# A minibinder interface on an HPt domain

The target is a histidine-containing phosphotransfer (HPt) domain-containing protein from Pseudomonadota.

Target sequence: MSDPVLNLDKLNAWRQMDPEGGAGFIKKLITIYLSSAPAFQIRIEHAIQAADSDALVRAAHTFKSSASNIGAELLADICRQLEEYGDKNQLSEATELLVEMQNESQRVITALKELLEEC

Starting binder sequence: MSLEEVIREVEKAIRFYESFDSEKARRAVKDLRDFLEFLRKRGGELSPSRLRRMFKALANLNYAAVMQ

Modelled complex:
Amino acid sequence: MSDPVLNLDKLNAWRQMDPEGGAGFIKKLITIYLSSAPAFQIRIEHAIQAADSDALVRAAHTFKSSASNIGAELLADICRQLEEYGDKNQLSEATELLVEMQNESQRVITALKELLEEC
Amino acid sequence: MSLEEVIREVEKAIRFYESFDSEKARRAVKDLRDFLEFLRKRGGELSPSRLRRMFKALANLNYAAVMQ
């Protein structure tokens, strides 16, 4: 049994906080996330390819925050590990996480697009 | 914390993004100005801590978009 792609309790909490009583706020958050997520995936990949630990740390840190805010907890944890490997200049270990990060990022994007269609 | 403190945080974030010359920064400003208008008109209907959590989520996601 795999972990859920999105933490539905967190997304439901954003829906409950909506000032208009509907899905408008969470849809705004999702839209902003989707506008940047592919670019952060590419930045992480590029930082590792260039052996640029500082770029890896910066990109992973920001992508972690974005993933956490949208309820993508597994992706956020992968980004936390990438950030830690960047901090320790352990780029071989970071490279081993790339496929997992890429796969989970795509699962998140797909799930979020489905949520937007249901609204 | 108070509603006025949340409003000041949003205003500070708007000024930060106004210093950038990019489409995503302009989108961030628009999103934050819309939220600021909501705060001024209806902010008393929700607790300041809840409003700050909404602000931080909106601001953090826009930060990622602007800084990509």

All structures and effects described here are computed, not measured, and each comparison rests on how a structure prediction model scores the interface.

## Helix 3 and its surroundings

The first step makes two mutations in the binder, Leu46Glu and Leu61Tyr, and predicted affinity is far lower. Leu46 lies in a loop and only grazes the target's Met17. Leu61, on helix 3, nestles among target residues Leu29, Ile32, Tyr33, Ser66 and Asn69. The variant cannot be placed reliably on the target, so its contacts are unknown. Tyrosine may be too large for the site that leucine fills, but the new charge in the loop could also contribute. The starting design remains the parent sequence.

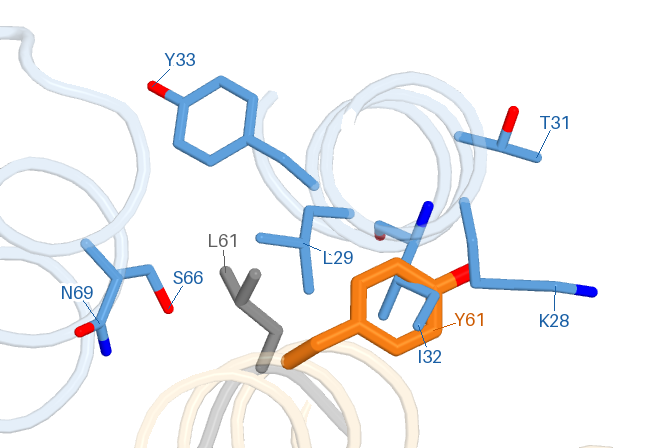
Leu61Tyr, with the variant laid onto the earlier pose, showing the old side chain in gray, the new one in orange and target residues including Leu29, Ile32, Tyr33 and Asn69 in blue. These views use one predicted model apiece and draw its polar contacts as dashes; only those that persist from model to model count as bonds in the text.

Step 2 pairs Arg42Tyr with Gln68Trp, and the variant underperforms in silico. Arg42, on helix 2, forms a salt bridge with target Glu20 and a hydrogen bond to the backbone of target Pro19. Tyrosine lies against both and hydrogen-bonds to Glu20, but cannot pair charges with it. At the binder's C-terminus, Gln68 rests on target Ser36 and Ala39, whereas tryptophan reaches target Phe40, Arg43, Arg58, Ala59 and Thr62. Neither this wider reach nor new salt bridges from binder Asp34 and Lys41 prevents the decline, which could stem from either mutation. Both are dropped.

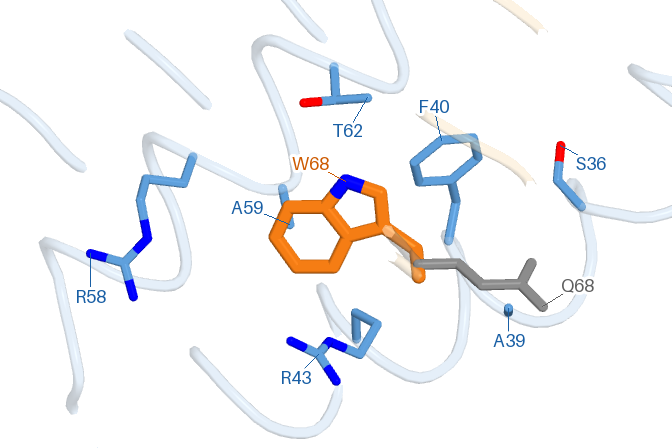
Gln68Trp with target residues including Ser36, Ala39, Phe40 and Arg43.

With Arg53Ala and Asn62Leu, both on helix 3, step 3 gives a better predicted binder. Arg53 only brushes target Trp14 and Met17, and alanine makes no lasting contact. Position 62 meets target Ile32 before and after, but leucine offers that aliphatic side chain a hydrocarbon partner in place of a polar amide. Binder Phe35 and Leu58 also gain contact with target Phe25, although Arg42 loses its hydrogen bond to the target backbone. A better hydrophobic match is a plausible cause, but this step cannot separate it from the removal of the arginine. Both mutations enter the parent sequence.

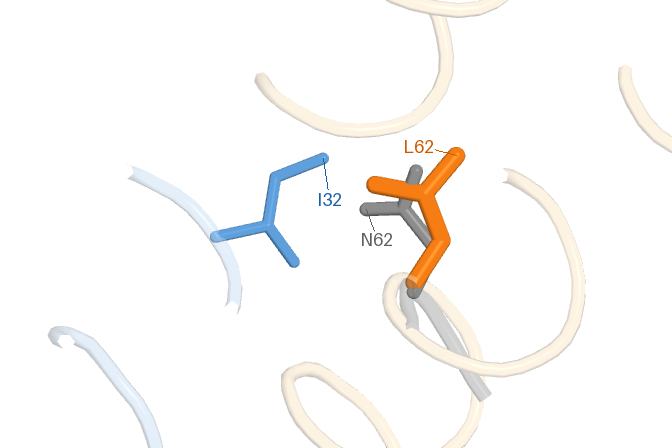
Asn62Leu beside target Ile32.

## The surface around target Phe25, Leu29 and Ile32

Step 4 introduces Leu58His, and the modelled interaction gets much weaker. In the parent sequence, Leu58 projects from helix 3 onto target Phe25 and Leu29. With histidine there, no dependable bound arrangement emerges. The likely explanation is that a flat, polar imidazole fits this oily patch poorly and finds no hydrogen-bond partner in it. Leucine is retained.

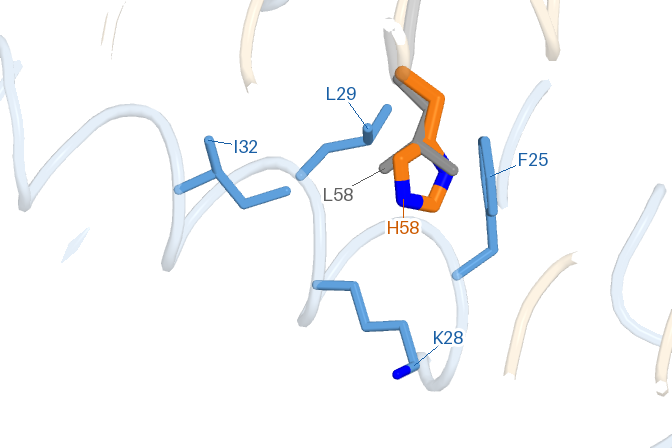
Leu58His with target Phe25, Lys28, Leu29 and Ile32.

Ala59Val, in step 5, leaves predicted affinity about where it was. Neither side chain makes a persistent contact with the target. Successive residues of a helix point roughly 100 degrees apart, which probably explains why position 59 tolerates a change right beside the sensitive position 58. A salt bridge appears between binder Asp34 and target Lys28 with no net benefit, and the parent sequence is unchanged.

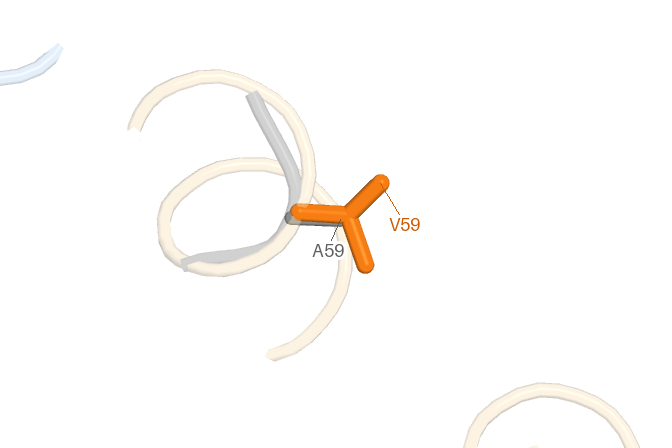
Ala59Val, with no target residue near enough to be drawn.

Step 6 combines Leu58Ala and Ala64Leu, and the result is far inferior by the score. Alanine at 58 still touches target Phe25 but no longer reaches Leu29. Further along helix 3, leucine at 64 keeps the contact with target Phe40 and extends to Ser65 and Ser66, while binder Gln68 loses its hold on target Ser36 and Ala39. A gap left at 58 would agree with the sensitivity seen in step 4, though extra bulk at 64 might also displace the end of the helix. Neither mutation is kept.

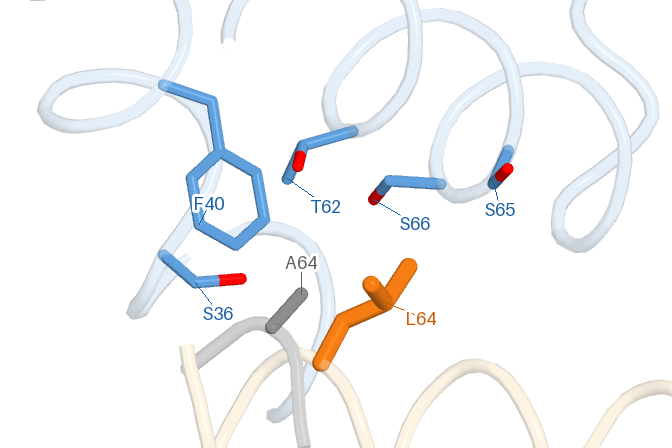
Ala64Leu with target Ser36, Phe40, Thr62, Ser65 and Ser66.

In step 7, Leu62Gly alone makes a much poorer predicted binder. Leucine sits against target Ile32, which glycine scarcely reaches, and binder Phe35 loses its contact with target Phe25. Glycine both removes hydrophobic surface and tends to destabilize a helix, and either effect could account for the loss. Leu62 stays.

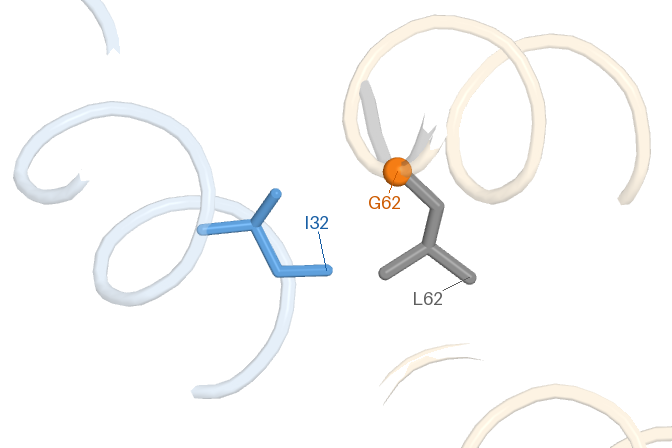
Leu62Gly next to target Ile32.

Step 8 brings together Arg42Ile and Leu62Phe, and the variant underperforms by a wide margin in silico. Isoleucine preserves contact with target Pro19 but gives up the salt bridge to Glu20. Phenylalanine still meets target Ile32, although its rigid ring may fit less well than leucine. Both replacements of Arg42 so far remove a charge pair and accompany a decline, which suggests that the salt bridge matters. Each comes with a second mutation, however, so the cause remains open. The parent sequence stands.

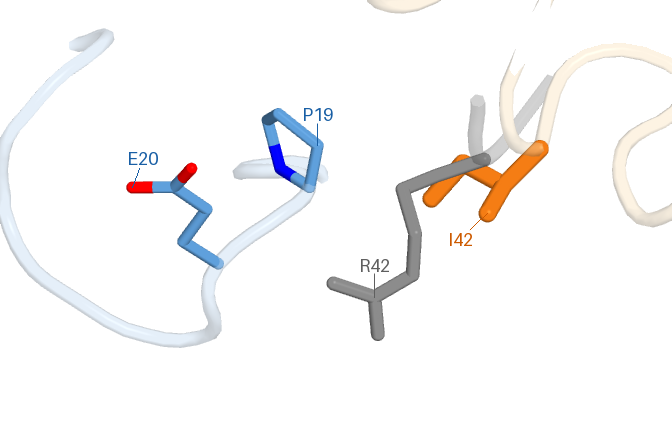
Arg42Ile with target Pro19 and Glu20.

## The site around binder Leu61 and its flanks

After Asn60Thr in step 9, the modelled interaction is essentially unchanged. Asn60, on helix 3, skims target Ser65 and Asn69. Threonine settles more closely against Ser65, while binder Leu58 loses contact with target Phe25. This polar margin seems to accept one small polar side chain about as readily as another. The mutation is not carried forward.

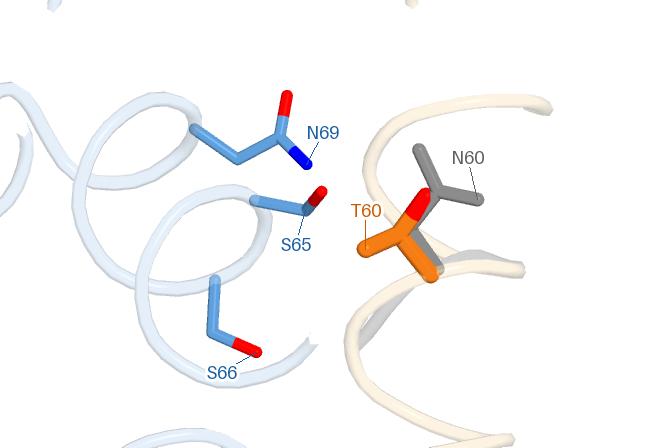
Asn60Thr with target Ser65, Ser66 and Asn69.

Step 10 places Phe35His on helix 2, and the variant is about level with the parent sequence by the score. Phenylalanine leans on target Phe25, whereas histidine makes only glancing contact with Phe25 and Lys28. Binder Asp31 and Leu58 pick up interactions with target Lys28, which may compensate. Histidine is thus tolerated here as it is not at 58, suggesting that position 35 is more peripheral. Phe35 is retained.

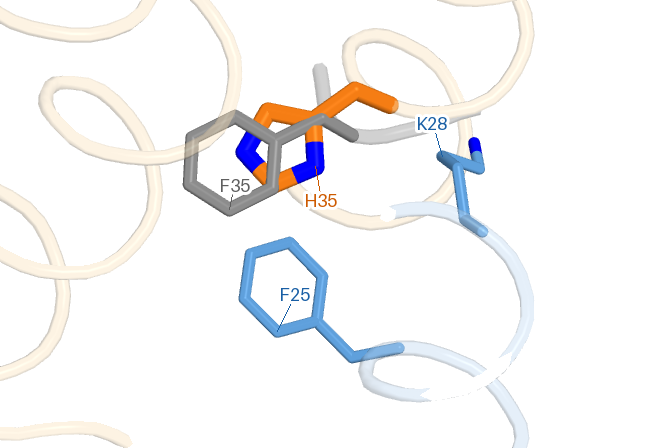
Phe35His near target Phe25 and Lys28.

Predicted affinity is far lower with Leu61Asn, the sole mutation of step 11. Asparagine still touches target Leu29 and Ile32, and it hydrogen-bonds to the Leu29 backbone and to target Asn69. It loses leucine's contacts with target Tyr33 and Ser66, and binder Phe35 and Leu46 lose contacts too. The two side chains are similar in size, so polarity is the likely problem: the new hydrogen bonds may not repay the cost of taking an amide out of water. Leu61 stays, and unlike step 1, this comparison isolates its importance.

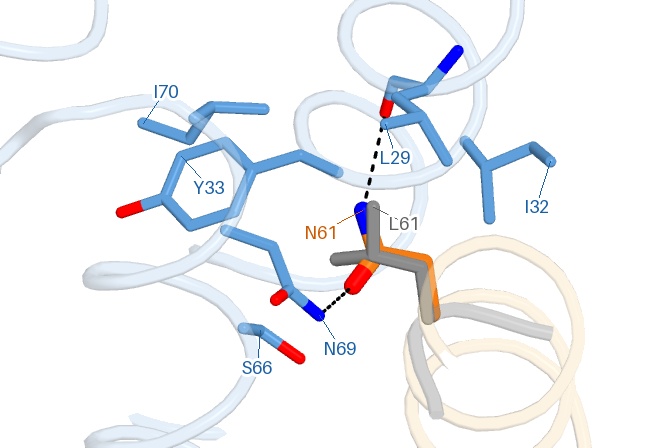
Leu61Asn among target Leu29, Ile32, Tyr33, Ser66, Asn69 and Ile70.

## The ends and edges of helix 3

Step 12, Ala65Leu, performs on a par with the parent sequence in silico. Alanine lies just within reach of target Ile32, Ser35 and Ser36, and leucine makes fuller contact with them. Binder Arg27 also gains a hydrogen bond to target Ser35. Covering polar serines with hydrocarbon may offer little reward, and the mutation is left out.

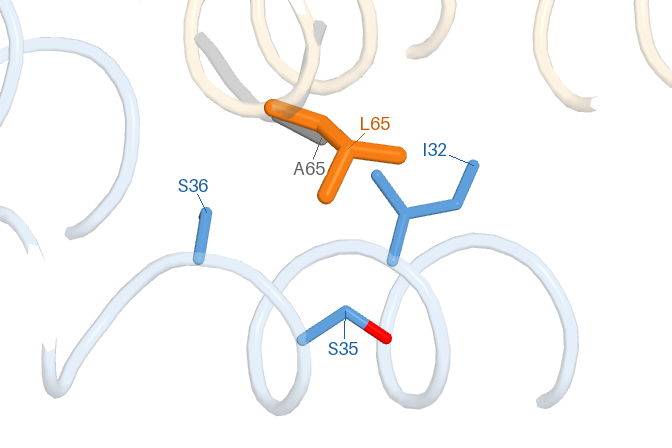
Ala65Leu with target Ile32, Ser35 and Ser36.

The modelled interaction gets stronger with Met67Asn in step 13. Met67, at the C-terminal end of helix 3, has no stable contact with the target, while Asn67 hydrogen-bonds through its backbone to target Arg43. Since that bond does not use the side chain, the effect is probably indirect. Asparagine may let the end of the helix adopt a more suitable shape, and it may suit a solvent-facing position better than methionine. The mutation joins the parent sequence.

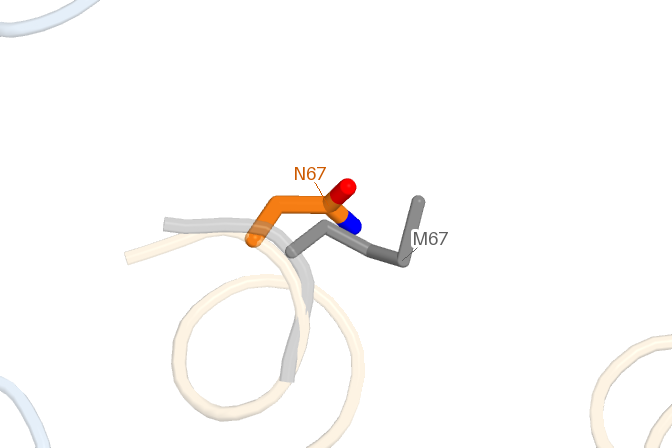
Met67Asn in close-up, with no target residue drawn.

Step 14 makes Asn60Ser, with no appreciable change in predicted affinity. Serine hydrogen-bonds to target Ser65 and Asn69, which asparagine only brushes. At the edge of an interface, such bonds often replace equally good ones to water, and that may be why asparagine, threonine and serine fare alike here. The parent sequence keeps Asn60.

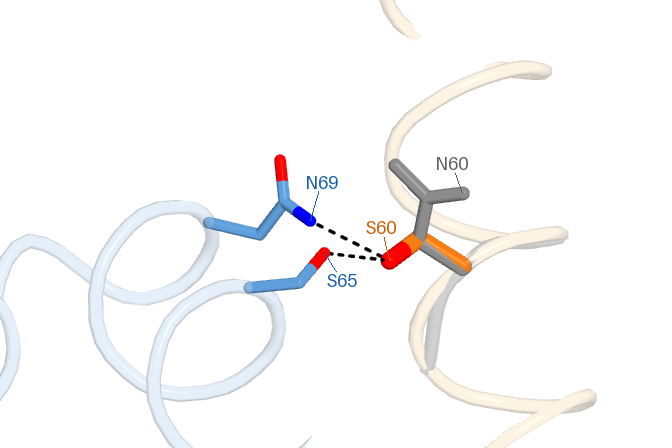
Asn60Ser with target Ser65 and Asn69.

In step 15, Asn60Ser returns alongside Arg52Glu, and the pair is neither superior nor inferior by the score. Serine forms the same hydrogen bonds as before. Position 52, also on helix 3, makes no sustained contact as either arginine or glutamate. Comparison with step 14 suggests that reversing this charge has little effect, and neither mutation is adopted.

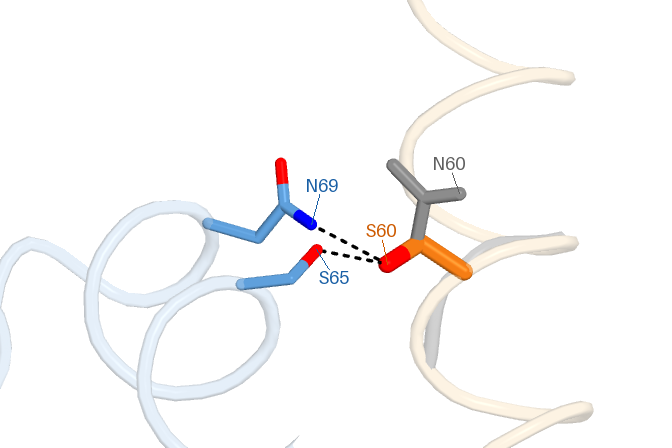
Asn60Ser in the double mutant, beside target Ser65 and Asn69.

Step 16 introduces Arg50Asn near the start of helix 3, and the variant outperforms the parent sequence in silico. Both side chains rest against target Met17, so the contacts do not explain the gain. One possibility is that a short, neutral residue is easier to hold beside methionine than a long, charged one. The mutation is kept.

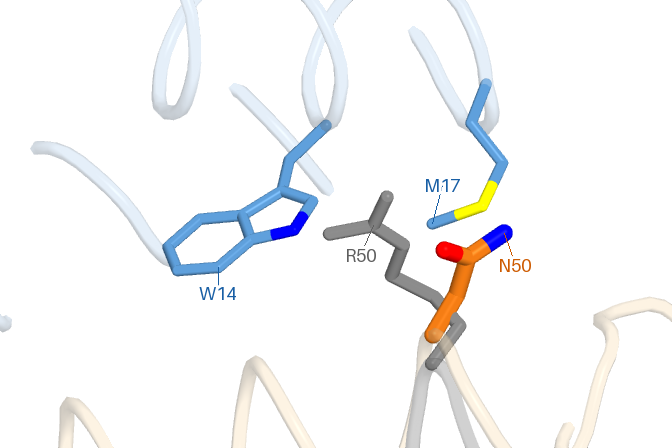
Arg50Asn with target Trp14 and Met17.

## The interface as a whole

The best design carries Arg50Asn, Arg53Ala, Asn62Leu and Met67Asn. It is a far better predicted binder than the starting design, and its interface is modelled with confidence.

Final binder sequence: MSLEEVIREVEKAIRFYESFDSEKARRAVKDLRDFLEFLRKRGGELSPSNLRAMFKALANLLYAAVNQ

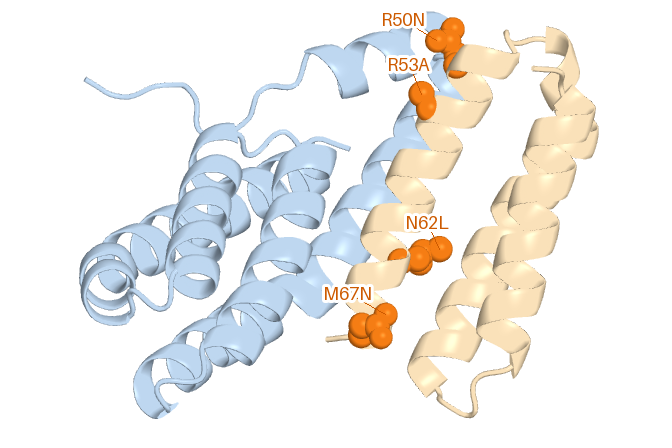
The final complex, with the target in pale blue, the binder in pale orange and the side chains that differ from the start as orange spheres.

The predictions favor a stripe of leucines on binder helix 3. Leu58 covers target Phe25 and Leu29, Leu61 fills the site lined by target Leu29, Ile32, Tyr33, Ser66 and Asn69, and Leu62 meets target Ile32. Histidine at 58, asparagine at 61 and glycine at 62 each lower predicted affinity sharply. Alanine at 58 and aromatic rings at 61 or 62 are also best avoided, though that evidence comes from paired mutations.

Around this core, binder Met54 and Ala57 contact target Trp14, and binder Ala64 contacts target Phe40. Keeping Ala64, Gln68 and Arg42 is the cautious choice, with the arginine pairing with target Asp18 in the final model. At positions 50 and 67, the predictions prefer asparagine to the longer starting residues, and the best design has alanine at 53. Positions 35, 52, 59, 60 and 65 tolerate the substitutions tried, but extra contacts or hydrogen bonds there bring no predicted gain. What the predictions favor most is a well-fitted aliphatic core, with compact, neutral polar residues at the ends of the helix.